User: Which surface does this antibody Fv cover on its target, a peptidoglycan binding-like domain-containing protein from Hyphomicrobiaceae?

Target: MPCRPGSGPVEVCDGPPIRSNLRRGDNNDQVKTLQCTLKTYYGADLEVDGDFGRGTQAAVRAFQKKNGLSADGVVGNKTLEALL

Starting design: VH: EVQLQQSGPELVQPGASVKISCKTSGYTGTYKFYHWVKQSHGKSLEWIGGIDSEDDKASYKQSFKDKATLTVDKSSSTAYMELNSLTSEDSAVYYCATTSLAYWGQGTLVTVSA VL: DILLTQSPAILSVSPGERVSFSCRASQSVINRLHWFQQRINGSPRLLIEYASILKSGIPSRFSGSGSGTDFTLTINSVESEDIADYYCQQDESEVLTFGSGTKLEIK

Folding the sequences together gives this model.
Amino acid sequence: MPCRPGSGPVEVCDGPPIRSNLRRGDNNDQVKTLQCTLKTYYGADLEVDGDFGRGTQAAVRAFQKKNGLSADGVVGNKTLEALL
Amino acid sequence: EVQLQQSGPELVQPGASVKISCKTSGYTGTYKFYHWVKQSHGKSLEWIGGIDSEDDKASYKQSFKDKATLTVDKSSSTAYMELNSLTSEDSAVYYCATTSLAYWGQGTLVTVSA
Amino acid sequence: DILLTQSPAILSVSPGERVSFSCRASQSVINRLHWFQQRINGSPRLLIEYASILKSGIPSRFSGSGSGTDFTLTINSVESEDIADYYCQQDESEVLTFGSGTKLEIK
Repeated sequence: MPCRPGSGPVEVCDGPPIRSNLRRGDNNDQVKTLQCTLKTYYGADLEVDGDFGRGTQAAVRAFQKKNGLSADGVVGNKTLEALL
Repeated sequence: EVQLQQSGPELVQPGASVKISCKTSGYTGTYKFYHWVKQSHGKSLEWIGGIDSEDDKASYKQSFKDKATLTVDKSSSTAYMELNSLTSEDSAVYYCATTSLAYWGQGTLVTVSA
Repeated sequence: DILLTQSPAILSVSPGERVSFSCRASQSVINRLHWFQQRINGSPRLLIEYASILKSGIPSRFSGSGSGTDFTLTINSVESEDIADYYCQQDESEVLTFGSGTKLEIK
């Protein structure tokens, strides 16, 4: 389940790559990439607005639980590796 | 682009209160975290506190807990900061900012006269 | 509160020179260290977020590096429009803090 365009030519989520810890309160284009990735590749019901709010936090926690990660709602290195 | 418009300058007497507004426009999202920052003349930036527009939870730097009160009106996309019991030490420019401090208001000058 | 110590207080350089600004945190902020420019009579302007990510619209002569406690902002070739105060800021803790600032002067 790739978090960015795979080896194919189709790019579904345009935006800067996720390179940073992202968490509730963050508002930037990396958050848009995160939201799009969660929505497109992992079925989250999210608006891609760049606002890391309650909905994005819940989606990250759900993804973390499903992947055996600590469900802290923070997109750190381990969560990012699982998303990619 | 996103704009934050702050209320105009305030000239007040010691002991008074002021309420500064910060209206966000041009933003398509509904969630914002508003930050408030003090800058005394010729000095560095000092974070006062911030407020989460989804749960109305405010956080304050310890030194401002008894000085500032933060509120938000989600329907008008407007954040407010009330400063109470003003002294000359409160004379400063006050900024609001949002979107991880990417967007800043123009600043509100508060002058506390003797 | 996490103390951010900026050095030096004043940098005085000639146009075209490379300049670096230092920011040190009293405890780790991981990569949540951001850099701001403030020109005279202006609002702060976000230049670099998360230590090294250049904001859209900021000239490529600006760059950032570091992690943990030790961070650097660099201007590759200083221009006259870069005359300003520069601040580092962290948001790893719930209480945000700014550095004391470094003033850039062009000789």

Expert: Mostly polar, charged loops, around target R19 to Q30 and D49 to R54. Numbering is sequential along each chain, with no antibody scheme. All structures and binding effects here come from evaluating computer-generated interfaces, not from measurement.

User: Is affinity likely to rise or fall with VL Y to I at position 50 and E to Y at position 92?

Expert: VL Y50 touches target S20 and hydrogen-bonds to D26, while VL E92 salt-bridges target R23. Predicted affinity falls sharply. No reliable pose emerges, perhaps because both polar anchors disappear.

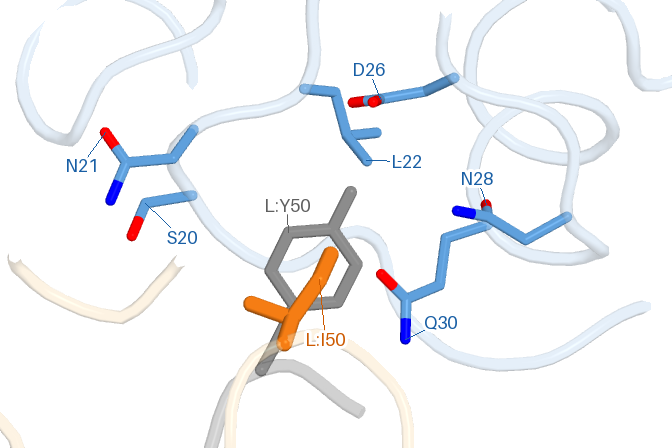
VL Y to I at position 50 near target S20 and D26, with the old side chain gray, the new orange and target residues blue. Throughout, dashed lines are the polar contacts of just the one model drawn; the discussion ignores those that don't recur across predictions.

User: Would VH T to G at position 99 with VL N to D at position 31 be a gain or a loss?

Expert: VH T99 rests against target N27; VL N31 grazes target R19, S20 and N21. A predicted gain, and the new reference. Both new residues make only glancing contact, but VH Y27 gains a hydrogen bond to target N27, and VL Y50 meets target L22. Glycine may allow closer seating, or aspartate may suit the nearby arginine.

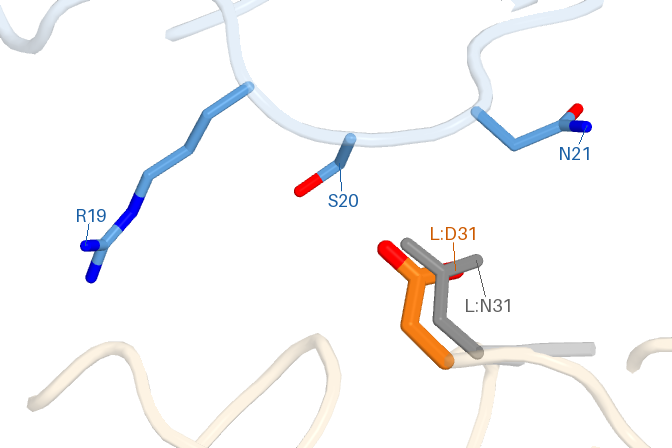
VL N to D at position 31, beside target R19, S20 and N21.

User: With VH F to T at position 33, is binding tightened or loosened?

Expert: VH F33 only brushes target G25. Tightened, the prediction suggests, so this becomes the reference. The threonine makes no lasting contact, yet backbone-mediated hydrogen bonds form from VH T30 to target D51 and VH S100 to target G25. Removing bulk may let neighbouring loops settle.

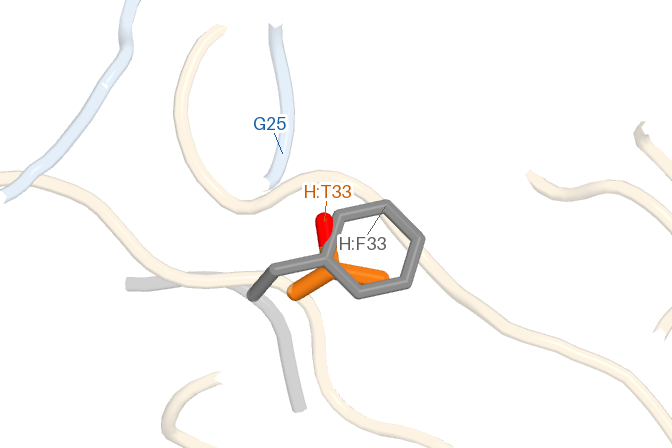
VH F to T at position 33, beside target G25.

User: In the model, does VH Y to W at position 31 with VL D to E at position 31 tighten or loosen the complex?

Expert: VH Y31 lies against target G25, D51, F52 and G53; VL D31 now hydrogen-bonds to target N21's backbone. The modelled complex loosens greatly. Both replacements merely skim the target, and VH Y27 and T30 lose their bonds to target D51. The larger side chains probably fit poorly.

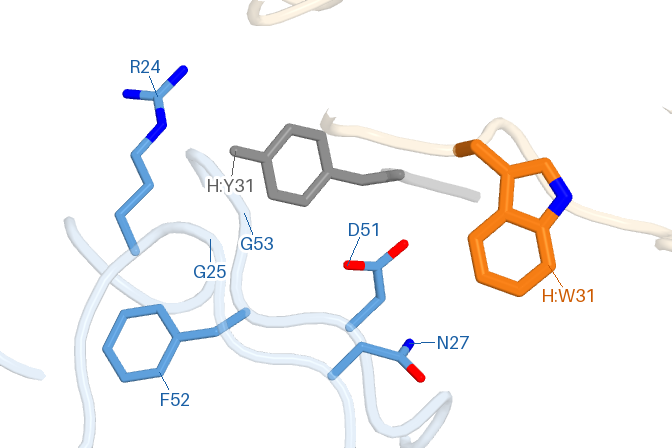
VH Y to W at position 31, near target G25, D51 and F52.

User: How does VL Y to Q at position 50 stack up against the reference?

Expert: The tyrosine contacts target S20 and L22 and hydrogen-bonds to D26 and N28. The variant falls behind in predicted binding. Glutamine bonds to target S20 and Q30 instead, and VL S52 to target R19, but hydrogen bonds elsewhere vanish. Tyrosine's combination of ring and hydroxyl seems to suit this patch.

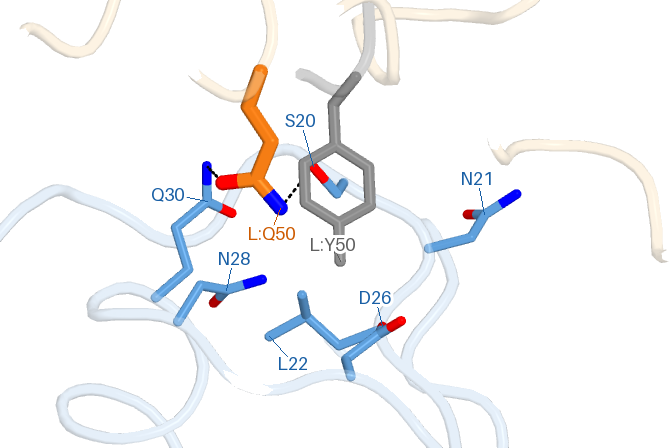
VL Y to Q at position 50, near target S20, D26 and Q30.

User: Assess VL D to S at position 31 with S to V at position 52.

Expert: VL D31 holds target N21; VL S52 has no stable contact. This variant is expected to lose affinity. The new serine only grazes target R19 and S20, while valine leans on R19. New contacts to target Q30 and N21 apparently cannot offset lost bonds, including the aspartate's.

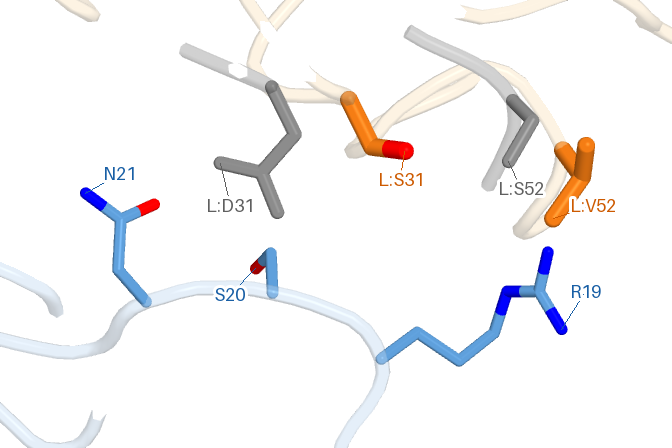
VL D to S at position 31 and S to V at position 52, near target R19, S20 and N21.

User: Gain or loss for VH S to D at position 53 with VL S to T at position 52?

Expert: Neither serine consistently touches the target. A large predicted loss. The aspartate finds no partner and the threonine just reaches target R19, so contacts leave this unexplained.

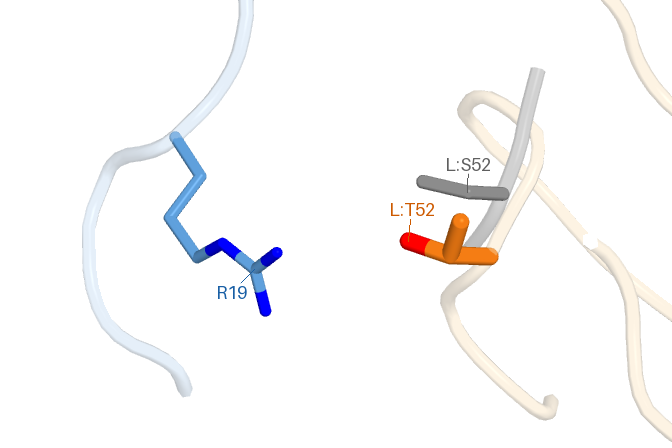
VL S to T at position 52, beside target R19.

User: Is binding tighter or looser with VH T to K at position 30 and D to W at position 55?

Expert: VH T30 hydrogen-bonds to target D49 and D51; VH D55 lightly touches target R24 and R54. Much looser, as predicted here. Lysine only skims the acidic patch, while tryptophan lies against both arginines. Losing threonine's bonds, or the negative charge beside those arginines, may be responsible.

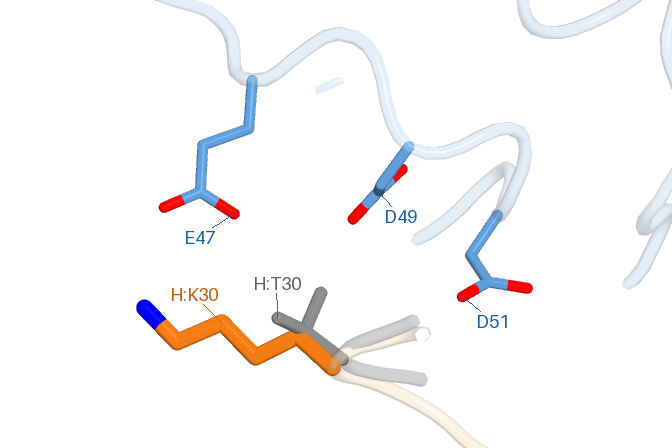
VH T to K at position 30, near target E47, D49 and D51.

User: What happens to the modelled complex with VH Y to D at position 31 and VL R to I at position 32?

Expert: VH Y31 covers target G25 and D51 to G53; VL R32 bonds to target N21 and salt-bridges D26. It loosens drastically in the model, leaving no dependable pose. Plausibly, aspartate repels target D51, while isoleucine cannot replace the salt bridge.

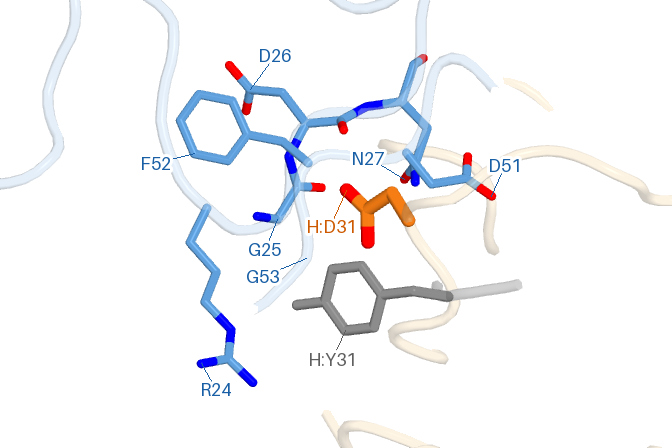
VH Y to D at position 31, overlaid on the reference pose near target G25, D51 and F52.

User: How does VL I to L at position 30 with D to N at position 31 compare?

Expert: Both original residues sit against target N21. Predicted binding trails the reference. Leucine scarcely reaches N21, and asparagine shifts to target S20 and R19's backbone, suggesting that the hold on N21 matters.

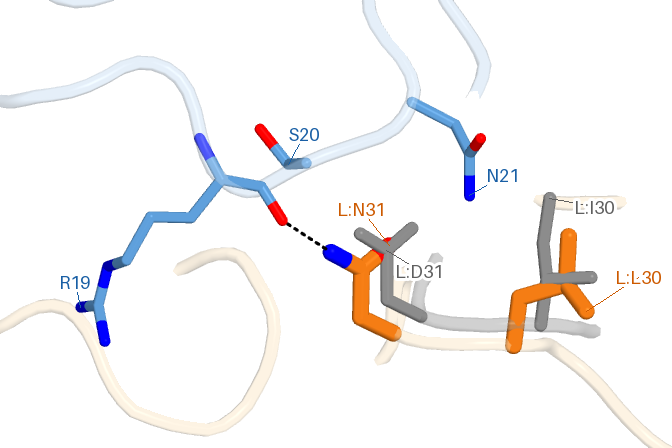
VL I to L at position 30 and D to N at position 31, near target R19, S20 and N21.

User: Is VH D to H at position 52 with E to Y at position 54 likely to gain or lose affinity?

Expert: Both acids salt-bridge target R24, and VH E54 also hydrogen-bonds to target R54. Expected to lose heavily. No convincing pose remains, probably because R24 loses its charge partners.

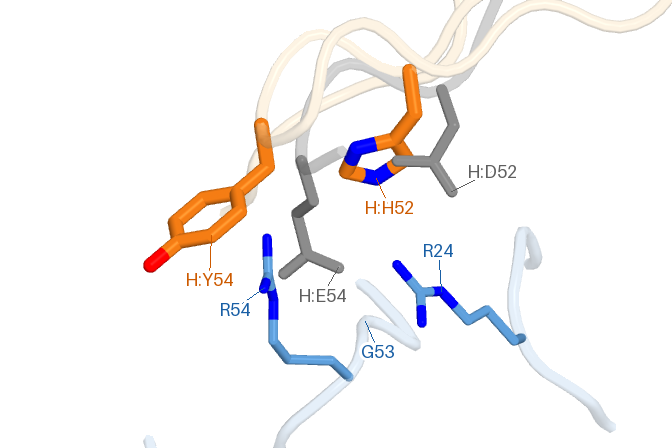
VH D to H at position 52 and E to Y at position 54, overlaid on the reference pose near target R24, G53 and R54.

User: Would VH D to F at position 52 with VL D to L at position 91 be a gain or a loss?

Expert: VH D52 pairs with target R24; VL D91 sits near the like-charged target D26. A large computed loss, with no settled pose. Any relief from repulsion seems outweighed by losing the salt bridge, though neither mutation is tested alone.

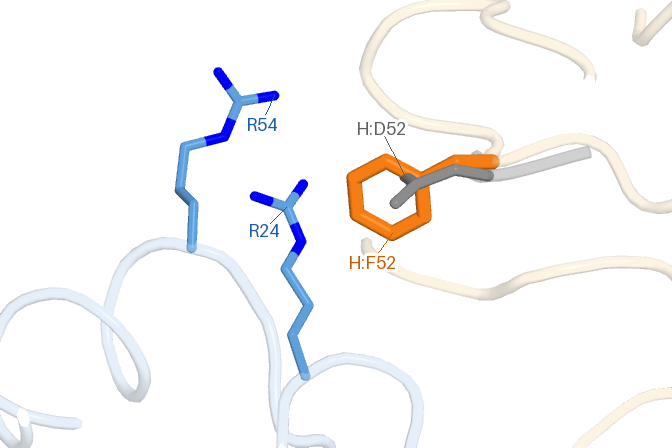
VH D to F at position 52, overlaid on the reference pose near target R24 and R54.

User: With VH S to V at position 53 and L to F at position 101, is binding tightened or loosened?

Expert: Neither original residue has a regular target contact. Tightened, going by the prediction, making this the reference. The replacements also lack steady contacts, but VH K32 now salt-bridges target D49 and bonds to D51, while VH Y27 and T30 give up their D51 bonds. The effect looks indirect, perhaps through loop shape.

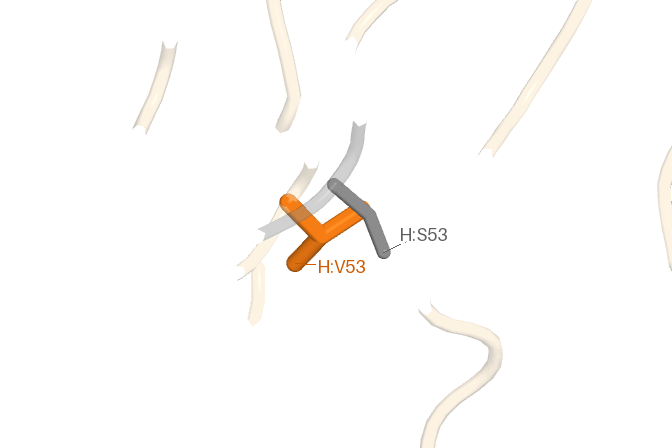
VH S to V at position 53, with no target residue close enough to draw.

User: Does VH D to K at position 55 with VL I to F at position 30 tighten or loosen the modelled complex?

Expert: VH D55 now salt-bridges target R24 and R54; VL I30 touches target N21. The modelled complex loosens severely and has no trustworthy pose. Lysine probably repels the arginines, and phenylalanine may crowd N21.

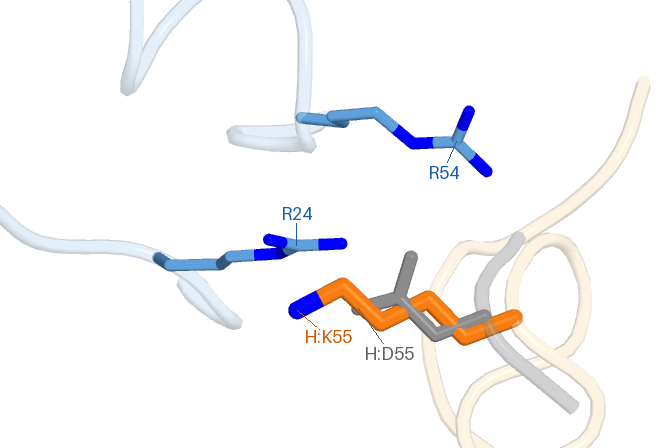
VH D to K at position 55, overlaid on the reference pose near target R24 and R54.

User: Where does VL I to P at position 30 with E to A at position 49 stand against the reference?

Expert: VL I30 rests on target N21; VL framework residue E49 brushes target N27 and N28. Far behind in predicted binding. Neither replacement keeps contact, and packing disappears between VL D31 and target N21, and VL I53 and target R19. Proline may distort its loop, though alanine could contribute.

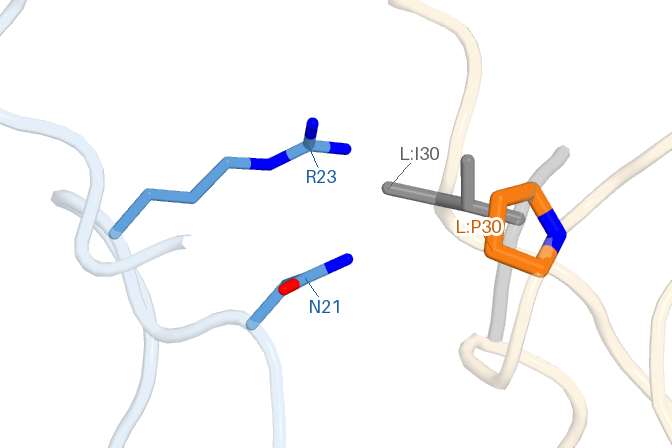
VL I to P at position 30, near target N21 and R23.

User: Which design is best overall, and what does this target want?

Expert: The best carries VH T33, V53, G99 and F101 with VL D31, and its predicted binding is far better than the start's.

Final design: VH: EVQLQQSGPELVQPGASVKISCKTSGYTGTYKTYHWVKQSHGKSLEWIGGIDVEDDKASYKQSFKDKATLTVDKSSSTAYMELNSLTSEDSAVYYCATGSFAYWGQGTLVTVSA VL: DILLTQSPAILSVSPGERVSFSCRASQSVIDRLHWFQQRINGSPRLLIEYASILKSGIPSRFSGSGSGTDFTLTINSVESEDIADYYCQQDESEVLTFGSGTKLEIK

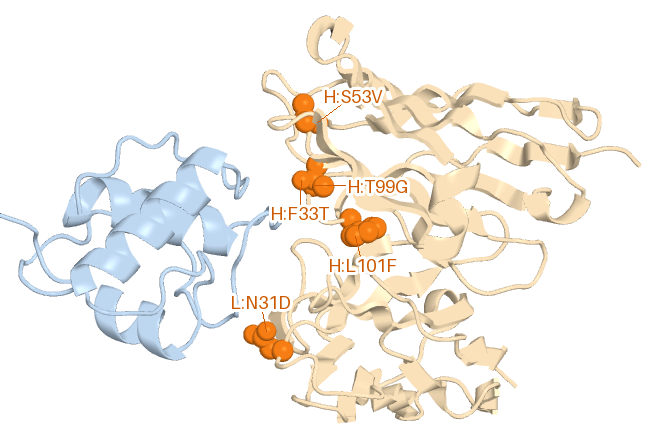
The final complex, with the target pale blue, the binder pale orange and side chains that differ from the start as orange spheres.

The predictions favor acids at VH 52, 54 and 55 facing target R24 and R54, lysine at VH 32 for target D49 and D51, and serine at VH 100 bonding to the target backbone at G25 and N27. In VL, they favor I30 and D31 against target N21, R32 and Y50 engaging target D26, and E92 pairing with target R23. Small residues at VH 33 and 99 and hydrophobic ones at VH 53 and 101 accompany the gains, though only VH 33 is tested alone.

They disfavor removing or reversing the VH acids' charge, replacing the tyrosines at VH 31 and VL 50, and disturbing the VL loop beside target N21, with most of that evidence coming from paired mutations.